Engineer: The target is a bacterial TfoX N-terminal domain-containing protein, or possibly one domain of it: MADDSFKNYVLDQLSTLPELRAKAMFGGVGLYQGARFFGILFAGRLYFKVSDNSRAAYVAHGMTPFTYTRGERTMTMSYYEVPVAVLDNREELIVWATQAIQAASTSAAKTPAKRPSRSASRRSRKG

The starting design is a 79-residue minibinder: SIEEQIEILEEAYPQVSDPQLKDFIEAFISILRAEQRGEDLEELSNRLMIAAYAYAADIEEENPEDARLLKRVLDELNN

Computed backbone of the complex, before any changes:
Amino acid sequence: MADDSFKNYVLDQLSTLPELRAKAMFGGVGLYQGARFFGILFAGRLYFKVSDNSRAAYVAHGMTPFTYTRGERTMTMSYYEVPVAVLDNREELIVWATQAIQAASTSAAKTPAKRPSRSASRRSRKG
Amino acid sequence: SIEEQIEILEEAYPQVSDPQLKDFIEAFISILRAEQRGEDLEELSNRLMIAAYAYAADIEEENPEDARLLKRVLDELNN
């Protein structure tokens, strides 16, 4: 497949992350550290989980989120494309990946005070 | 088979309490039925299912039972 070399390159660039796992998913790859899902490889692009705090760096690089379609509407996920300049700089890539892993597990690292517990209507993540 | 996949999704639907996960399941069924009619929706289906894995991970702490159920269903479909 044309994307196998990209997948191998990305995994090599991330190889210093402990417990890195790649799982084939419906024509793409899900990236985990242990049980924590933090990244997507799809159609030759790499996406990382973002938080409210990390999103701005992606937007400043002109990056956009991973999307899917529901009827005629385009839906967006909290996973943004990683800029090539970051991907190609291993030290910086590991910083961004660590932030993505943190975003995937923020409730474990933070104790948000006084947050409502309504699950269906909230866009803020505790985990 | 497509019909077996739809049956898995239909059995999971009433067990999921999160409305967004219900919407994912509805969308999966809709795409699979369109594929039964001969439509080629592979990329749209792949994006949707990857999005569902990602969403299950996003809600895992707030709704671990729904997240585990959806991940098991997706793992079965991913074979």

Where do they meet?

Analyst: Mostly on the target's strands and adjoining loops. The binder's third helix lies across a nonpolar patch that includes the target's Met25, Phe26, Phe37, Ile40, Phe42, Phe66 and Tyr68. The second and fourth helices flank it, reaching the target's Arg70 and Lys23 respectively. Every structure and outcome here is computed rather than measured.

Engineer: What does swapping the binder's Asp75 to Glu do to the interaction?

Analyst: It is predicted to loosen it. Asp75, on the fourth helix, forms a salt bridge with the target's Lys23. Glu keeps that bridge, but the pose shifts. Its extra methylene may change the spacing, so preserving charge need not preserve fit.

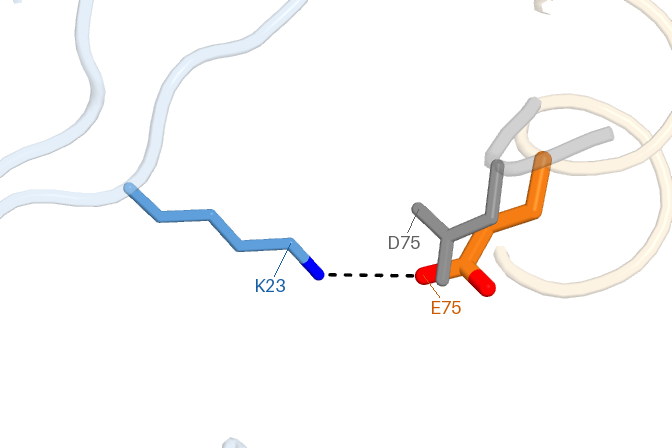
Asp75 to Glu beside the target's Lys23, with the old side chain gray, the new one orange and target residues blue. Only one of the repeated predictions is pictured each time, with dashes for its possible hydrogen bonds; only those that persist from model to model count as bonds in the text.

Engineer: How does Asp23 to Pro affect the bound state?

Analyst: The modelled bound state is destabilised. Asp23, on the second helix, rests against the target's Arg70 and pairs with its charge, whereas Pro makes no lasting contact. The pose moves, and the binder also loses Glu26's salt bridge to Arg70 and the contacts of Gln20 and Arg47 with the target's Tyr68. Proline removes the charge and may also distort the helix.

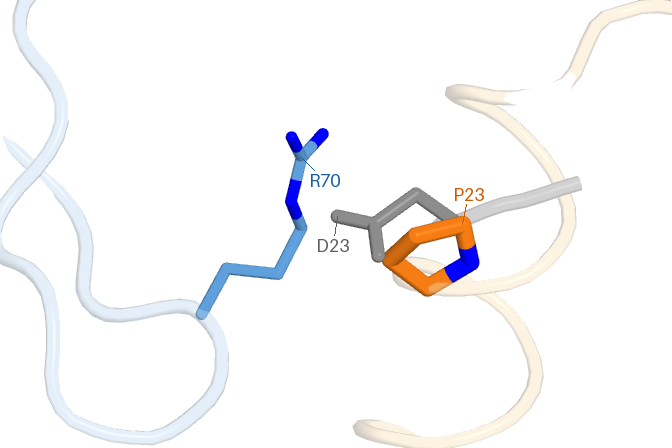
Asp23 to Pro, with the target's Arg70.

Engineer: What affinity change is expected for Arg47 to Tyr?

Analyst: A large predicted decrease. Arg47, on the third helix, lies against the target's Phe42, Phe66 and Tyr68 and hydrogen bonds to the backbone of Thr67. Tyr retains the phenylalanines but loses Tyr68 and the backbone bond, and the binder's Gln20 loses its bond to Tyr68. New packing by the binder's Ile50 and Tyr55 does not compensate. A rigid ring probably cannot copy arginine's flexible stem and hydrogen-bonding tip.

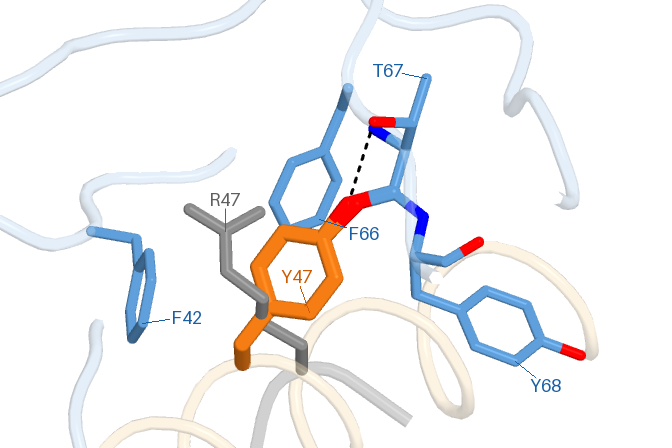
Arg47 to Tyr, with the target's Phe42, Phe66, Thr67 and Tyr68.

Engineer: What happens to the interaction with Ala57 to Pro?

Analyst: It is predicted to loosen greatly. Ala57 sits in the third helix against the target's Phe37. The candidate has no reliable pose, so its contacts cannot be read. Proline lacks the backbone NH that a helix needs, and plausibly disrupts the main binding helix.

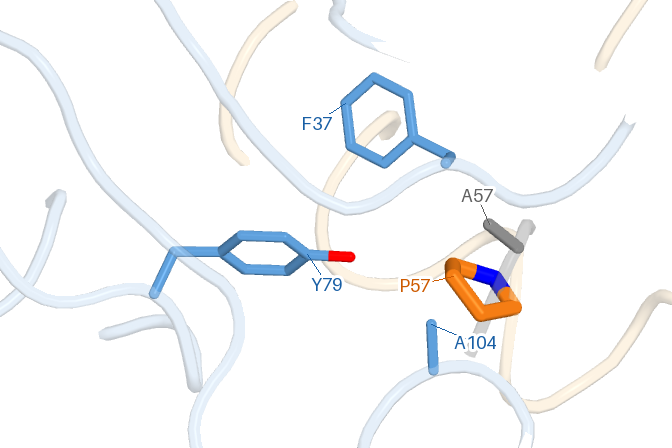
Ala57 to Pro laid onto the baseline's pose, with the target's Phe37, Tyr79 and Ala104.

Engineer: How would you characterise the bound state with Asp75 to Ser?

Analyst: It is destabilised in the prediction. Short, neutral Ser gives up the salt bridge to the target's Lys23 and finds no stable partner. Nearby, the binder's Asn78 loses its hydrogen bond to the backbone of the target's Ala24. Together with the Glu candidate, this suggests that both charge and length matter here.

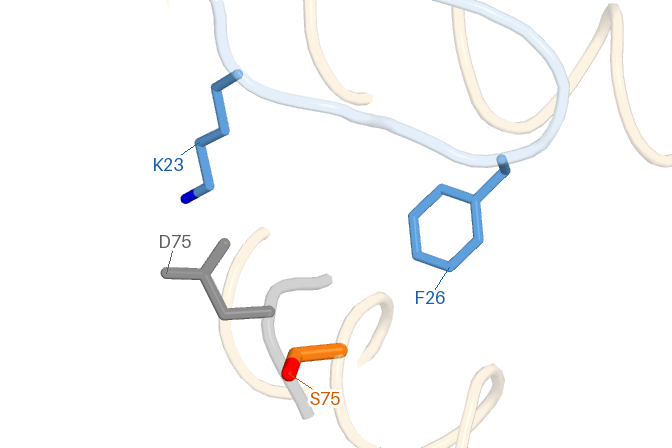
Asp75 to Ser, with the target's Lys23 and Phe26.

Engineer: And the expected affinity change for Leu44 to Ala?

Analyst: None to speak of is predicted. Leu44, on the third helix, only grazes the target's Thr69, and Ala does likewise. The larger side chain seems to contribute little in this pose.

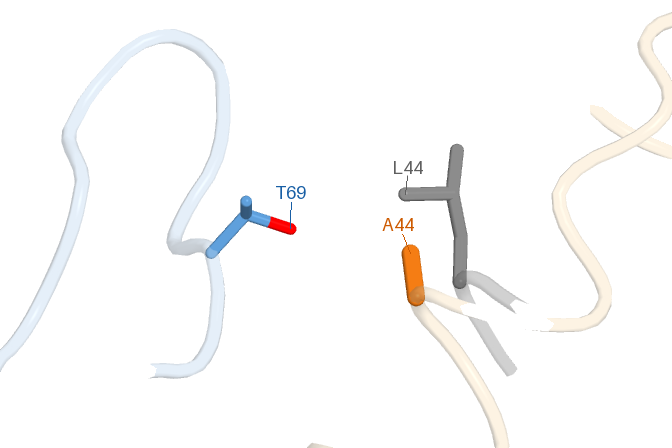
Leu44 to Ala, with the target's Thr69.

Engineer: What does Glu26 to Asp do to the interaction?

Analyst: Nothing notable; it is predicted to hold. Glu26, on the second helix, forms a salt bridge with the target's Arg70, which the shorter Asp scarcely reaches. That bridge appears dispensable, perhaps because the binder's Asp23 also pairs with Arg70.

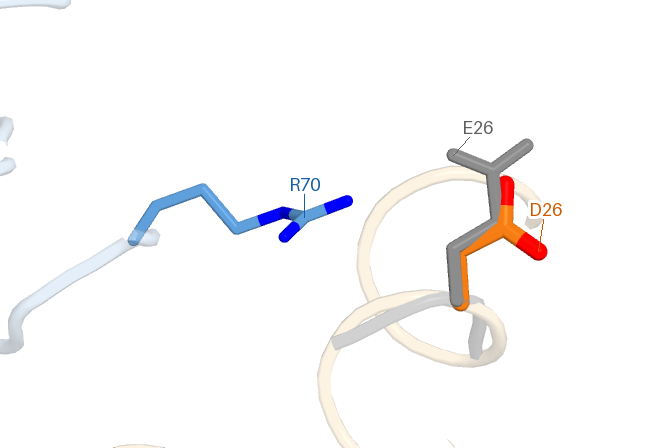
Glu26 to Asp, with the target's Arg70.

Engineer: What is the impact of Leu44 to Arg on the bound state?

Analyst: The computed bound state is essentially unaltered. Arg settles against the target's Thr69, which Leu only brushes, while the binder's Gln20 loses its hydrogen bond to the target's Tyr68. With Ala also tolerated, this position looks permissive.

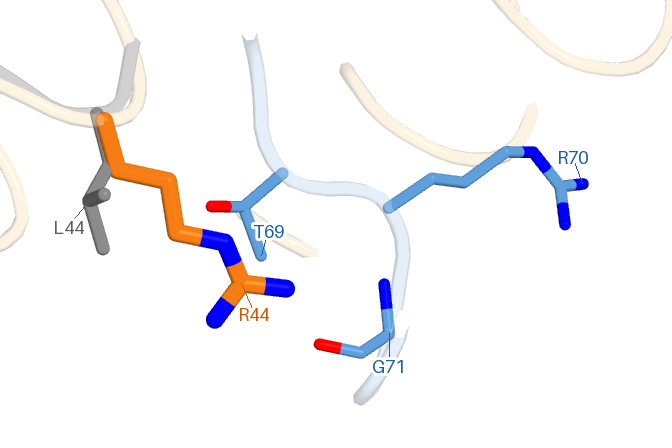
Leu44 to Arg, with the target's Thr69, Arg70 and Gly71.

Engineer: Which way does affinity go with Arg47 to Ala?

Analyst: A decrease is expected. Ala still touches the target's Phe42, but loses Phe66, Tyr68 and the bond to Thr67's backbone. The binder's Ile50 gains contact with the target's Gly28, without making up the difference. Both replacements for Arg47 give up Tyr68 and the backbone bond, which suggests those contacts matter, although Tyr is the more costly replacement.

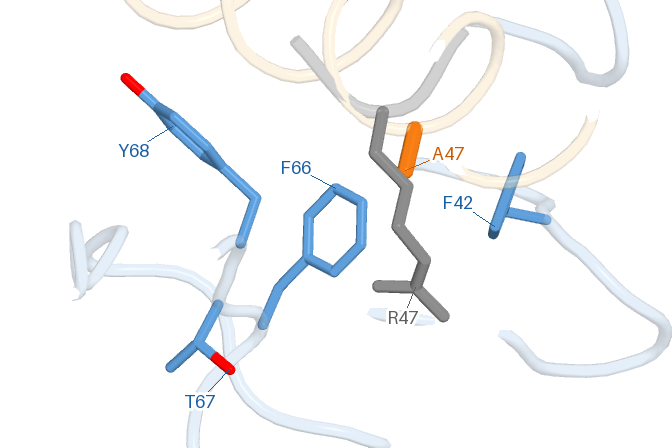
Arg47 to Ala, with the target's Phe42, Phe66, Thr67 and Tyr68.

Engineer: What does Ala51 to Thr do to the interaction?

Analyst: It is predicted to tighten it. Both side chains lie against the target's Tyr68 and Met77 from the third helix, but with Thr the pose shifts. The binder's Gln20 and Phe24 trade the target's Tyr68 for Met75, Asp23 gains a salt bridge to the target's Arg73, and Glu26 loses its bridge to Arg70. The extra branched bulk may reseat the binder more favorably. Thr51 is carried into the baseline.

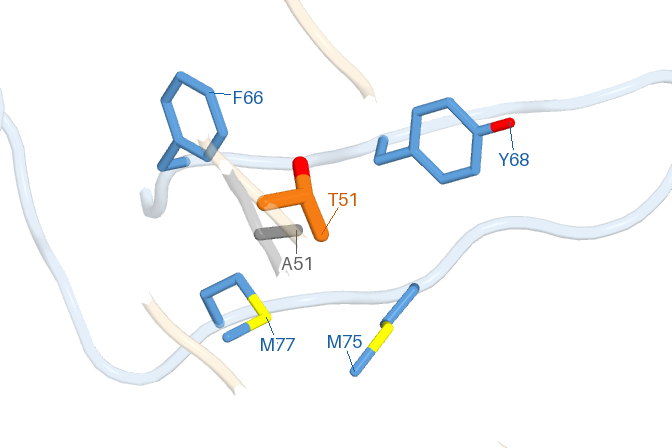
Ala51 to Thr, with the target's Phe66, Tyr68, Met75 and Met77.

Engineer: How does the bound state respond to Asp23 to Gly?

Analyst: It is strongly destabilised in the model. In this baseline, Asp23 bridges to the target's Arg70 and Arg73, while Gly offers only a backbone hydrogen bond to Arg73. The binder's Glu26 picks up Arg73, and Ile31 and Ala54 gain packing, but Gln20, Met49 and Tyr53 lose contact with the target's Met75, Met25 and Lys23 respectively. Lost charge and glycine's poor helix propensity may both contribute.

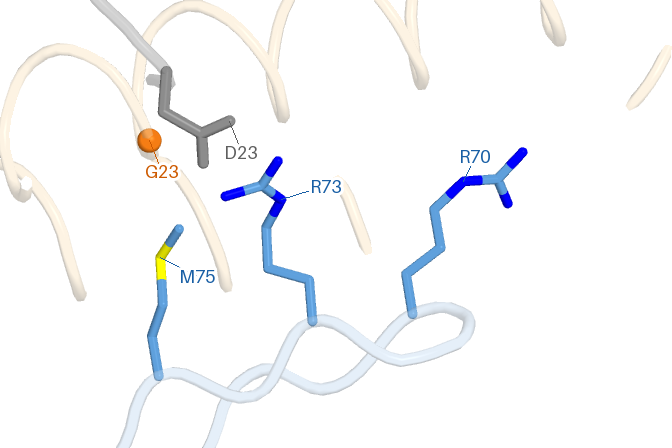
Asp23 to Gly, with the target's Arg70, Arg73 and Met75.

Engineer: What is the expected affinity change for Pro14 to Glu?

Analyst: A predicted increase. Position 14 is on the first helix, and neither residue makes sustained contact with the target. Elsewhere, the binder's Asn46 gains a hydrogen bond to the backbone of the target's Gly27. Removing proline might settle the helix, but the contacts do not show how the effect travels. Glu14 joins Thr51 in the baseline.

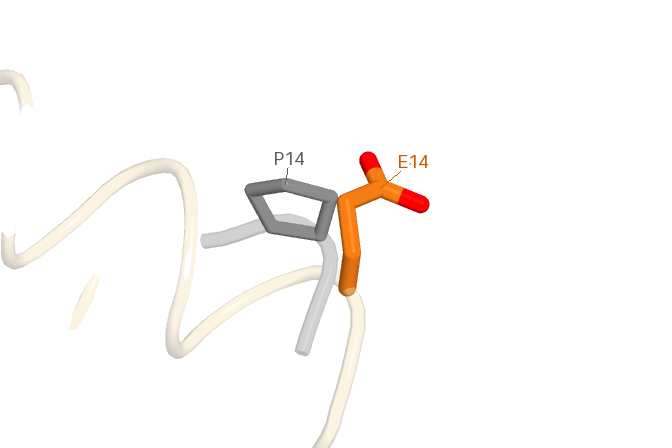
Pro14 to Glu, with no target residue close enough to draw.

Engineer: What does Glu61 to Ala do to the interaction?

Analyst: It is predicted to loosen it sharply. Glu61, on the third helix, only skims the target's Ser107, and Ala similarly skims Thr106 and Ala108. Farther away, the binder's Asn46 loses its bond to the target's Gly27, and Met49 leaves the target's Met25. The faint local contacts do not explain so large an effect.

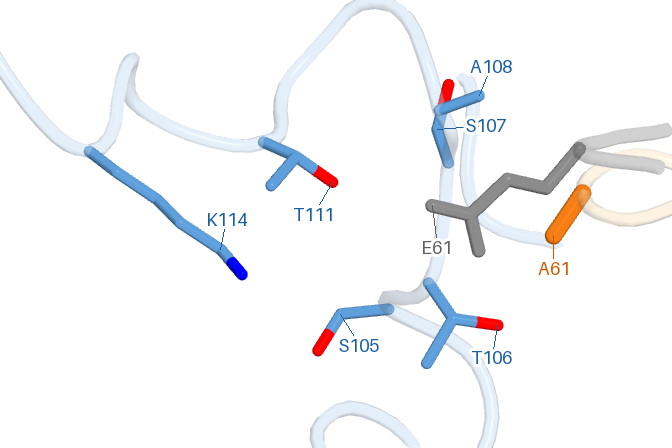
Glu61 to Ala, with the target's Ser105, Thr106, Ser107, Ala108, Thr111 and Lys114.

Engineer: How would you describe the bound state with Ser30 to Lys?

Analyst: Greatly destabilised, by prediction. Ser30, on the second helix, lightly touches the target's Arg70, and Lys puts a positive charge beside that arginine. Repulsion is a likely cause. The losses extend to the third helix, where Asn46, Met49 and Ile50 give up their bond or packing with the target's Gly27, Met25 and Phe66 respectively.

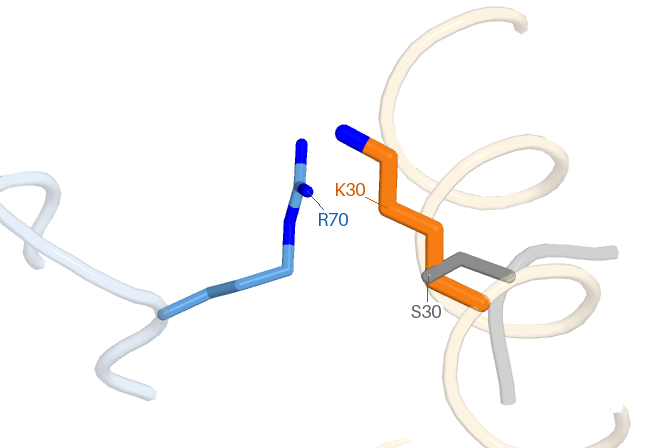
Ser30 to Lys, with the target's Arg70.

Engineer: With Glu14 now in the baseline, what affinity change is expected for Asp23 to Gly?

Analyst: A large predicted decrease again. Here Asp23 pairs with the target's Arg73, while Gly makes only glancing contact with Arg73 and Met75. The pose shifts, bringing the binder's Ser30 and Leu44 to the target's Arg70 and Ile31 to Tyr68. However, the binder's Gln20 leaves Met75, Ala27 leaves Arg70, and Asn46 loses its bond to Gly27. The new contacts apparently cannot replace a helix-compatible acid facing the arginines.

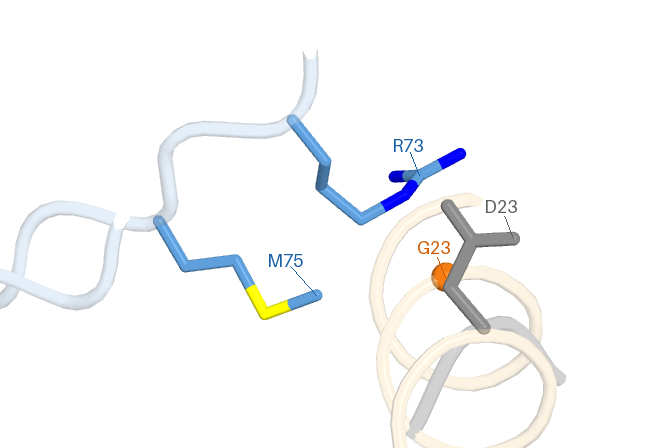
Asp23 to Gly, with the target's Arg73 and Met75.

Engineer: What does Met49 to Lys do to the interaction?

Analyst: It is predicted to loosen it. Met49, on the third helix, nestles against the target's Met25 and Phe26, and Lys keeps only Phe26. The pose shifts, the second helix exchanges several contacts, and the binder's Asn46 loses its bond to the target's Gly27. Lysine's stem can mimic some of methionine's packing, but its charged tip probably suits this nonpolar spot poorly.

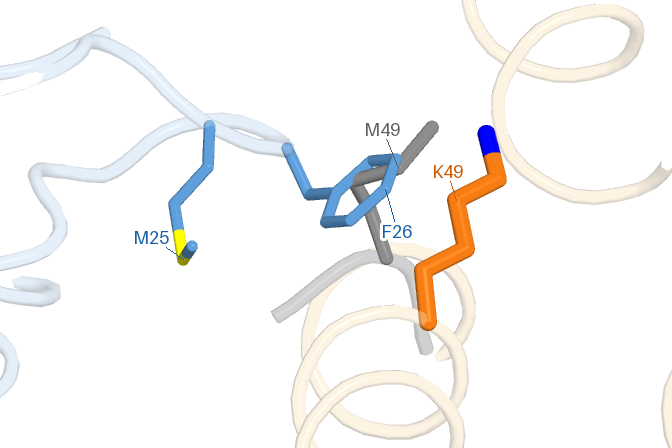
Met49 to Lys, with the target's Met25 and Phe26.

Engineer: Which design comes out best overall?

Analyst: The one carrying Ala51 to Thr and Pro14 to Glu. It has a confidently modelled interface and is predicted to bind better than the start. Its sequence is: SIEEQIEILEEAYEQVSDPQLKDFIEAFISILRAEQRGEDLEELSNRLMITAYAYAADIEEENPEDARLLKRVLDELNN

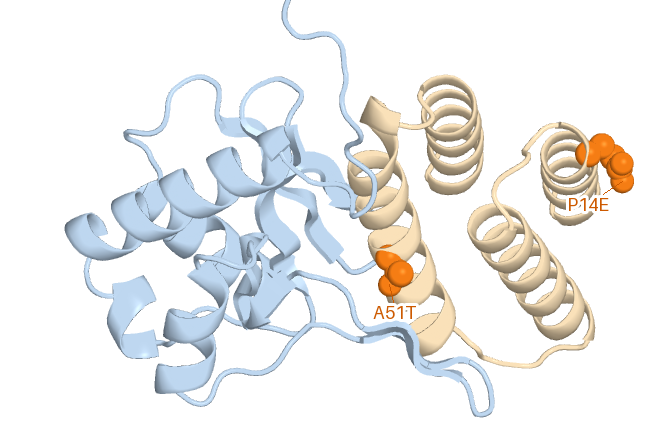
The whole final complex, with the target pale blue, the binder pale orange and the changed side chains, Glu14 and Thr51, as orange spheres.

Engineer: So what does this target want from a binder?

Analyst: The predictions favor an unbroken third helix covering the nonpolar patch, with Met49 on the target's Met25 and Phe26, Thr51 on Tyr68 and Met77, and Arg47 combining aromatic packing with a bond to Thr67's backbone. The binder's Ile50, Tyr53 and Ala54 add packing, Asn46 and Asn78 bond to the target's backbone, and Asp58 pairs with the target's Lys49, though no swap tests these.

At the edges, they favor short acids: the binder's Asp23 facing the target's Arg73, and Asp75 facing Lys23. Glu is also preferred at binder positions 14 and 61, for less clear reasons. Position 44 tolerated Ala and Arg, and position 26 tolerated Asp, at least in the starting pose. The predictions argue against proline at binder positions 23 and 57, glycine at 23, Tyr or Ala at 47, and lysine at 30 or 49, where it meets a like charge or a nonpolar surface.